The binder covers a stretch of the HK97-family phage prohead protease from Moraxella that spans several strands, a neighbouring loop and the end of a helix. The target's sequence is: MHYLLTETTPAMIAPADQTDKAVKRTFNGIANSGKPFVYHGVRAIADLSDITFADKVPTLLLHDRDKRVGFGVLSVADNQLIIKGELLDNEHGQALARESDDGFPFQMSAHIIADCEEKLSHGQTAVVNGQTLTGEITILRKCRVSEVSFTPTGVDNQTMAMILSQTHNQKENAMSNPNPPQKKRNC

The starting binder, a 69-residue pair of helices, is: MSKRLKEAEKEYEKKRAKIMKEMRKIRKKMYEEIGTMTSEERQRYMSEFMKLAKKRLKLRQEFEKAKKQ

Predicted starting complex, target first:
């Protein structure tokens, strides 16, 4: 099951005048807050104690695999997924940095793939990411992060959903389900 | 450019520079310390940063509107 956050967290891009002008532009942010989110009408939370990722993950614009803007190193600290990274010196990375320098308050959204889901029913409780949850909520277990995207701030949910659906419309879930093995499981 | 518009632009740049200075302070602290901060500290700094970014964007939008009058 692939999840994109509909709630986003702020990103911070280092200004050009803060570093040696020969060096690359860097960023940091919260890639996942560790709190509940809503994805396609489902209330969910990612179990960050059970999350994996490559040594470096790509960062994209609006989850568009053709718009690579950078890469970063993820870590889990104090019940949050944090990222530190750098922007590529390409048209997309340069445009992102320029817009941030102009004051655009970019946010981030992680693409999370869960190997299993644990549904918490109404009235049931569990502790996830240092907080007590009450159902109904889906707890995402054995998660992987494939990429972290920059997203615009101030785009309403319907506008963001349309943009994400166009990127997400590659039907990854449908193509994954008919033949291949990945399916929802109880943890 | 009229004298009125030149004075408005100067005031805009002054206000923008103050916001930029505060944003740089927060970015520097976050860049250096994000891995050792508590989640509460991260949220506080991120919230303040986002407030400043929105204020700066609003300031630019107001200046651009004033230029069209």
């Amino acid at each position: 099951m692939h999840y994109l956050l509909t709630e986003t967290t702020p990103a911070m891009i280092a200004p050009a005048d803060q570093t040696d002008k020969a060096v690359k532009r860097t960023f940091n942010g919260i890639a996942n807050s560790g709190k509940p989110f809503v994805y396609h009408g489902v209330r969910a939370i990612a179990d960050l104690s059970d999350i994996t990722f490559a040594d470096k993950v790509p960062t994209l614009l609006l989850h568009d695999r053709d718009k690579r803007v950078g890469f970063g190193v993820l870590s889990v600290a104090d019940n949050q997924l944090i990222i530190k990274g750098e922007l590529l010196d390409n048209e997309h990375g340069q445009a992102l940095a320029r817009e941030s320098d102009d004051g655009f308050p970019f946010q981030m959204s992680a693409h999370i793939i869960a190997d299993c889901e644990e549904k918490l029913s109404h009235g049931q409780t569990a502790v996830v990411n240092g907080q007590t949850l009450t159902g109904e909520i889906t707890i995402l277990r054995k998660c992987r992060v494939s990429e972290v995207s920059f997203t615009p701030t101030g785009v309403d949910n319907q506008t963001m959903a349309m943009i994400l659906s166009q990127t997400h419309n590659q039907k990854e879930n449908a193509m994954s389900n008919p033949n291949p093995p990945q399916k929802k499981r109880n943890c | 450019m009229s004298k009125r518009l030149k004075e408005a632009e100067k005031e805009y740049e002054k206000k923008r520079a103050k916001i930029m200075k505060e944003m740089r302070k927060i970015r520097k602290k976050m860049y250096e310390e994000i891995g050792t901060m508590t989640s509460e500290e991260r949220q506080r700094y991120m919230s303040e940063f986002m407030k400043l970014a929105k204020k700066r964007l609003k300031l630019r939008q107001e200046f651009e509107k004033a230029k069209k009058q």

Its M30, M46 and F49 gather around the target's M12, while its second helix reaches toward the target's D101–P105. All structures are predictions, and every verdict on binding is computed from them rather than measured.

## Variant 1

What happens with E40I and M46L?

Result: Predicted binding is about the same. Leucine keeps methionine's nonpolar contacts with the target's P10, M12 and I30, losing G29. Position 40 has no steady contact either way.

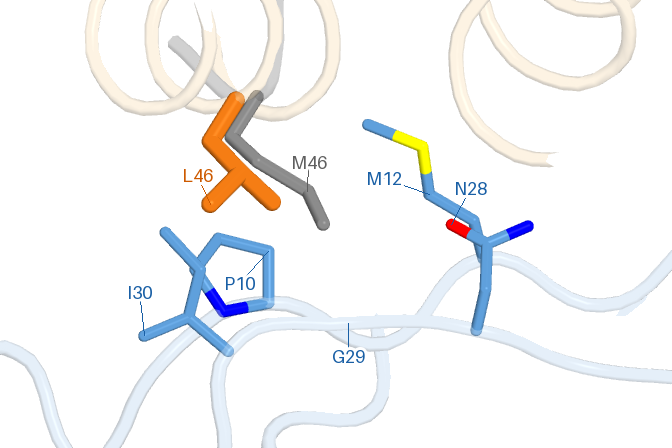
M46L beside target P10, M12 and I30, with the old side chain gray, the new one orange and target residues blue. Throughout, dashed lines are the polar contacts of just the one model drawn; the text counts only contacts that most of the models share.

## Variant 2

How do R24Q and R42I fare?

Result: They make a poorer predicted binder. R24 lay against the target's P15, and R42 against I30, A77 and I82, hydrogen-bonding to A77's backbone. Isoleucine cannot make that bond, but the variant's placement is too uncertain to read new contacts.

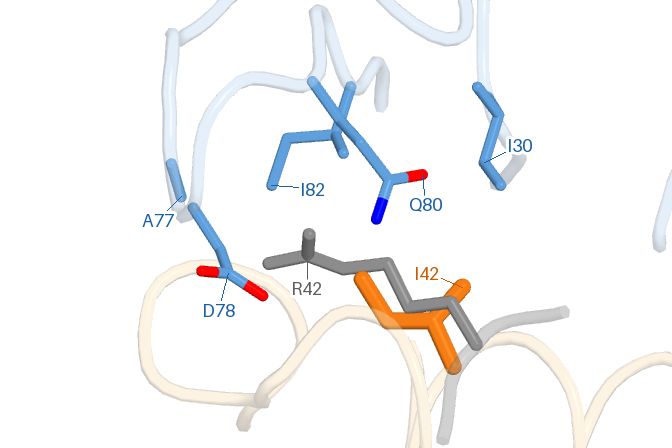
R42I near target I30, A77 and I82.

## Variant 3

What do M23N and M46F do?

Result: This is a better predicted binder, and both mutations are kept. F46 meets the target's P10, M12 and I30, a nonpolar patch that plausibly suits a broad ring. N23 has no steady contact. The binder also shifts, pairing its R27 with the target's D101, so the cause is unsettled.

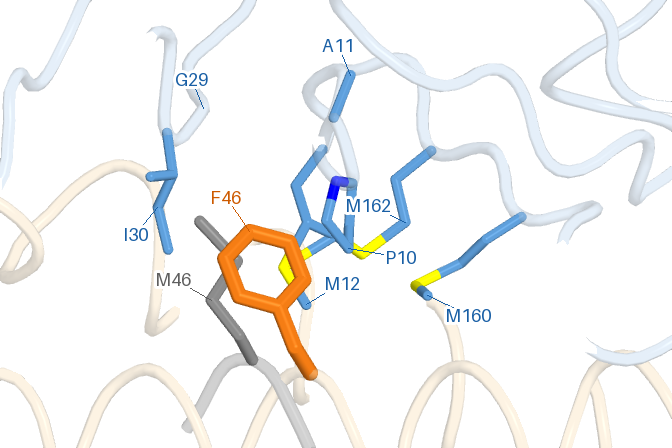
M46F among target P10, M12 and I30.

## Variant 4

And K28V with R56N?

Result: A better predicted binder emerges, and both carry forward. Valine rests against the target's P15, which lysine only grazed. N56 gives up arginine's hydrogen bond to the target's D102 backbone. The added nonpolar contact may outweigh that loss.

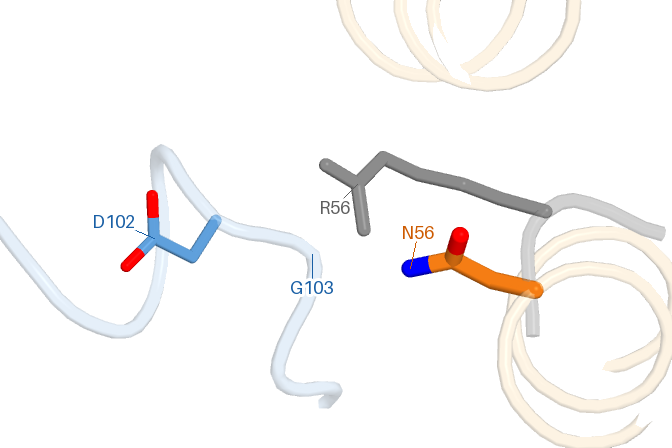
R56N beside target D102 and G103.

## Variant 5

What comes of M30F and F49V?

Result: The variant is a far poorer predicted binder. Both positions still touch the target's M12, but 49 loses P105, and the binder's Y31 and I34 lose their contacts with target K84. Moving bulk from one helix to the other may spoil the fit around M12.

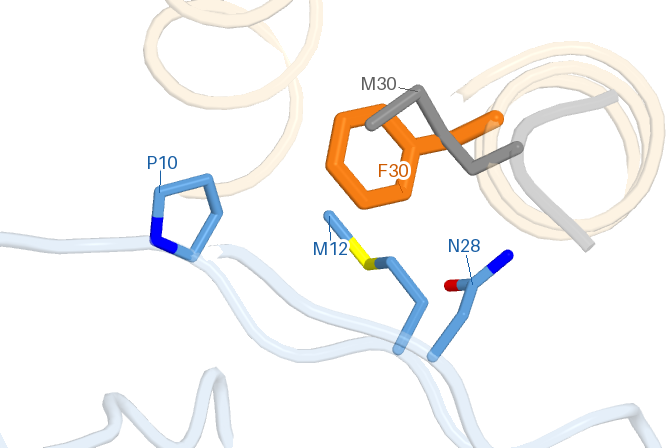
M30F near target P10, M12 and N28.

## Variant 6

How about R27A and A53Q?

Result: Together they give a far better predicted binder, now the best design so far. Alanine surrenders arginine's bonds to the target's I13 and D101, but sits against M12 and A14 and removes a positive charge near target R25. Q53 hydrogen-bonds to the backbone of target S100 and F104, which alanine's side chain cannot do. The binder shifts, and either mutation could be responsible.

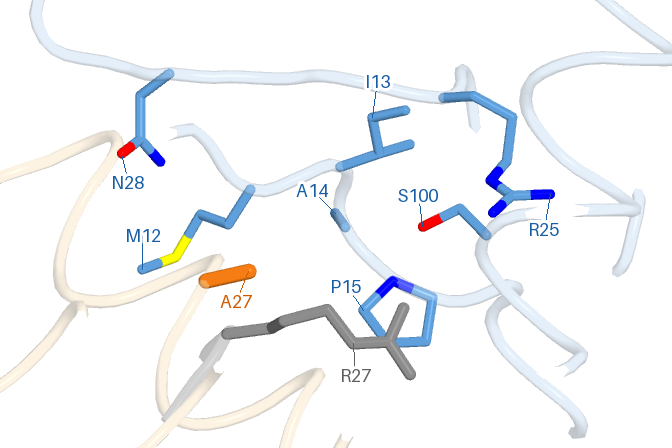
R27A beside target M12, A14, P15 and R25.

## Variant 7

Where do F49M and L57W lead?

Result: To a poorer predicted binder. Tryptophan extends its contact from the target's G103 to D102 and F104, but M49 loses P15, and the first helix lets go of target Q18. Added contact at one site may cost the fit elsewhere.

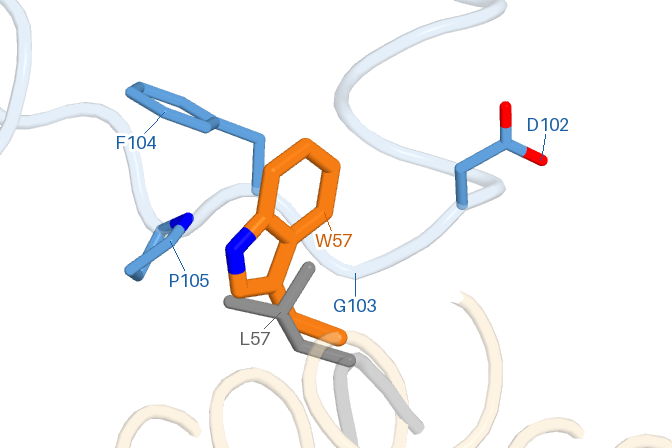
L57W against target D102, G103 and F104.

## Variant 8

What follows from I34L and M37N?

Result: The variant is neither a better nor a poorer predicted binder. Leucine keeps the target's I82 and trades N28 for K84, apparently an even exchange. Position 37 only brushes target D78 in both forms.

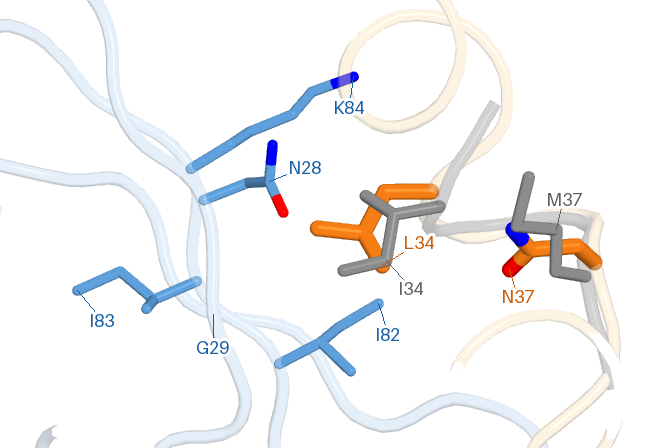
I34L and M37N, with target N28, I82 and K84.

## Variant 9

What about K21R and R60L?

Result: Predicted binding hardly moves. Position 21 stays at the fringe of the target's Q18. L60 settles against target D102, while the binder's S39 loses a hydrogen bond to target D78.

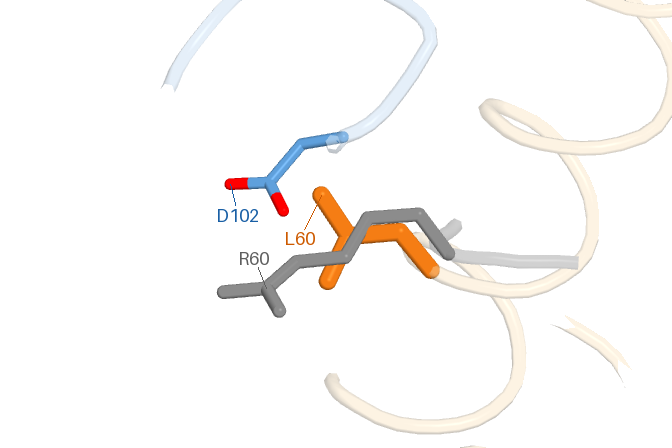
R60L next to target D102.

## Variant 10

How does I34T do alongside R60L?

Result: This pair is a far poorer predicted binder. T34 hydrogen-bonds to the target's N28 and touches I82 and K84, but the binder's R42 loses target A77. Since R60L was tolerated in variant 9, the likelier trouble is a smaller, polar residue beside the target's nonpolar I82.

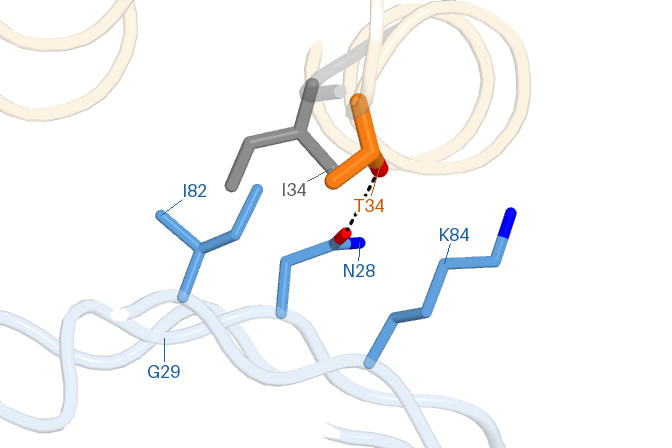
I34T among target N28, I82 and K84.

## Variant 11

What is the effect of F46R and Q53M?

Result: The design becomes a far poorer predicted binder. Phenylalanine covered the target's P10, A11, M12, G29 and I30, whereas charged arginine only skims P10 and Q107. M53 stays near target F104 but lacks glutamine's backbone hydrogen bonds. Either loss could matter.

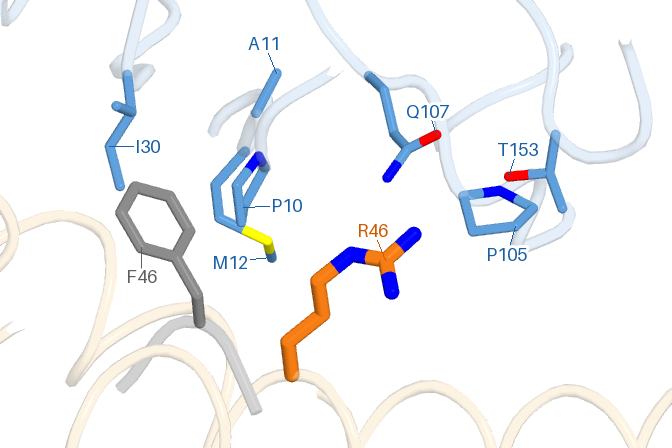
F46R near target P10, M12, I30 and Q107.

## Variant 12

And K21H with F46Y?

Result: It is a comparable predicted binder. Tyrosine preserves the ring's contacts and adds hydrogen bonds to the target's N28 and the G29 backbone, perhaps only repaying the cost of taking its hydroxyl out of water. H21 remains marginal to target Q18.

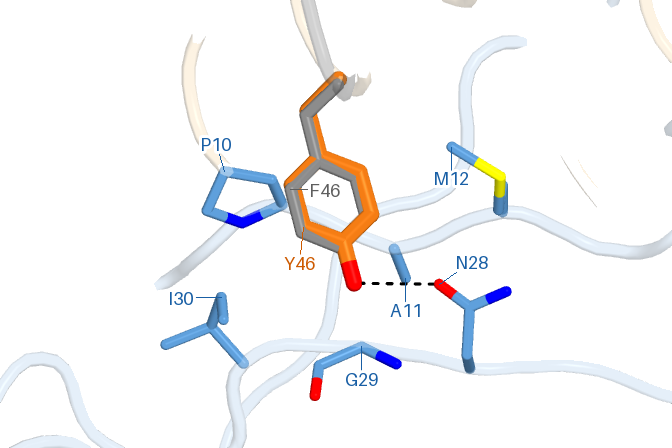
F46Y beside target M12, N28, G29 and I30.

## Variant 13

What happens with A27K and Y31M?

Result: A far poorer predicted binder results. Lysine hydrogen-bonds to the target's I13 backbone but leaves M12 and A14, and the binder's M20 loses target P15 and Q18. M31 keeps the backbone bond to target K84 while losing T26 and G85. A long, charged residue at 27 may unseat the first helix.

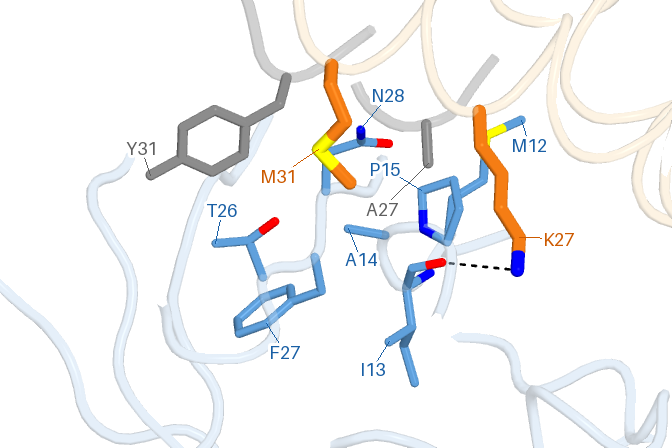
Y31M and A27K, with target M12, I13, A14, P15 and N28.

## Variant 14

How does Y31M fare with L57M?

Result: Predicted binding is essentially unchanged. M31 touches the target's T26, N28 and K84 and retains the backbone bond, which needs no particular side chain. M57 meets target G103 as leucine did. This points to A27K as the likelier problem in variant 13.

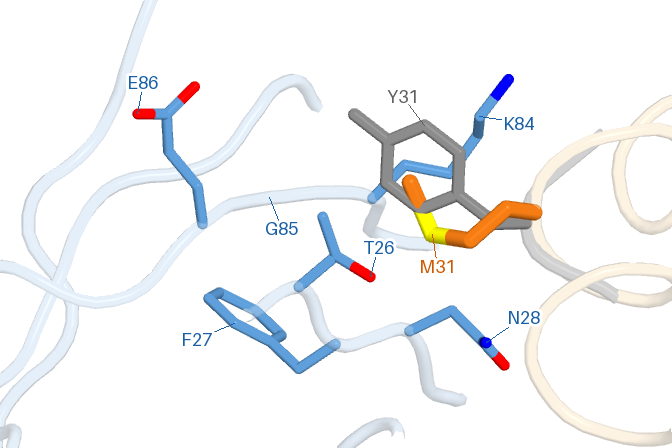
Y31M beside target T26, N28 and K84.

## Variant 15

What do M20Q and F46K bring?

Result: They yield a poorer predicted binder. Q20 gains a hydrogen bond to the target's D101 backbone but loses Q18. K46 retains only P10 of the target's nonpolar patch. As in variant 11, a charge seems ill suited here, though neither was tested alone.

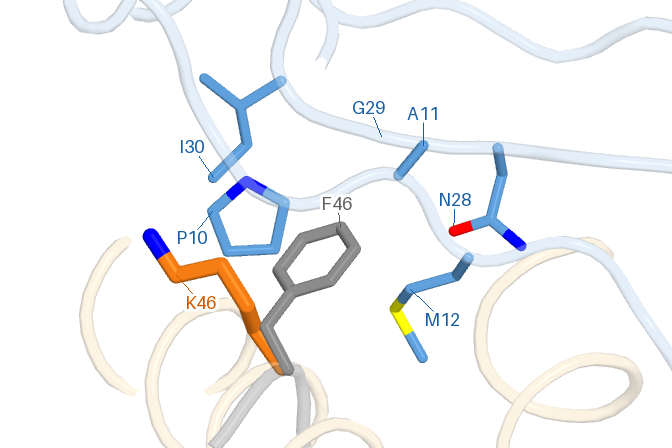
F46K near target P10, M12 and I30.

## Variant 16

What about M30F with E32A?

Result: This is a far poorer predicted binder. M30 lay against the target's M12, and E32 scarcely reached K84. The variant cannot be placed reliably, so its contacts explain nothing. Both M30F variants fare badly, hinting that a rigid ring fits worse than flexible methionine.

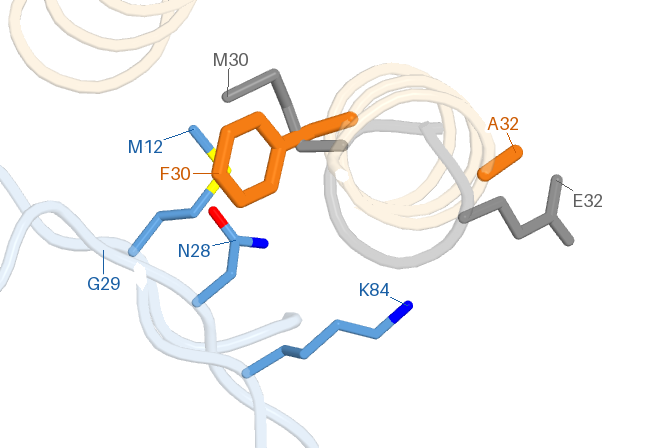
M30F and E32A, laid onto the earlier design's pose, with target M12, N28 and K84.

## Variant 17

How do N23Y and L57M turn out?

Result: The variant is a poorer predicted binder. Positions 23 and 57 still touch the target's P15 and G103, but the binder's A17 and R24 lose hydrogen bonds to target Q18 and P15. With L57M tolerated in variant 14, tyrosine's bulk may be disturbing this loop.

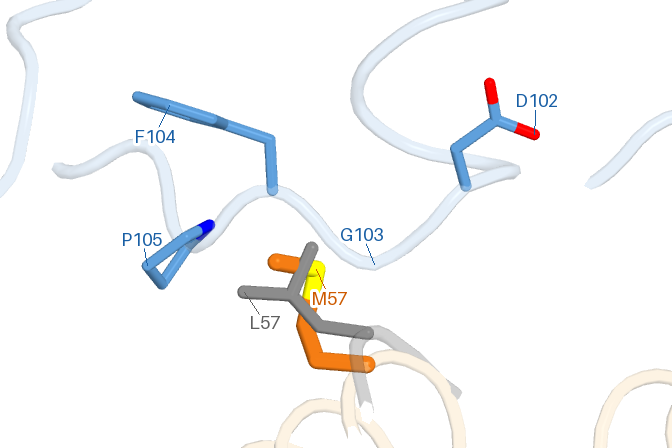
L57M beside target D102, G103 and F104.

## The best design and what the target wants

Variant 6 is the best overall, a far better predicted binder than the start, with a confidently modelled interface. It carries M23N, R27A, K28V, M46F, A53Q and R56N: MSKRLKEAEKEYEKKRAKIMKENRKIAVKMYEEIGTMTSEERQRYFSEFMKLQKKNLKLRQEFEKAKKQ

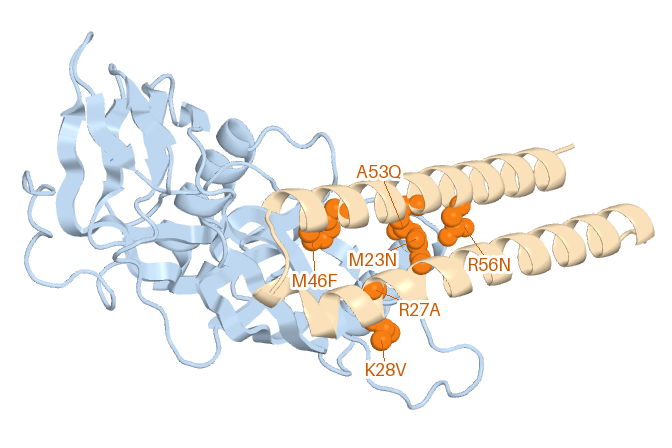
The whole final complex, with the target pale blue, the binder pale orange and side chains that differ from the start as orange spheres.

Mutations came in pairs, so preferences at single positions are inferences. The predictions favor a nonpolar cluster around the target's M12, formed by the binder's I26, a small A27, a flexible M30, F49 and an aromatic ring at 46. Beside the target's I82, they favor isoleucine or leucine at binder position 34.

Polar anchors flank this core. The binder's S39 and R42 bond to the target's A77–Q80 stretch, and Q53 and N56 to the backbone of target S100–F104. The binder's A17, M20, N23 and R24 hold the target's P15–Q18 loop, where contacts slip in several poorer predicted binders. Positions 21, 37 and 60 appear tolerant, and 31 and 57 accept methionine.

The predictions argue against positive charge at binder positions 27 and 46, threonine at 34, and rings at 23 and 30. An extra hydrogen bond appears to offer little when it comes at the expense of the nonpolar fit.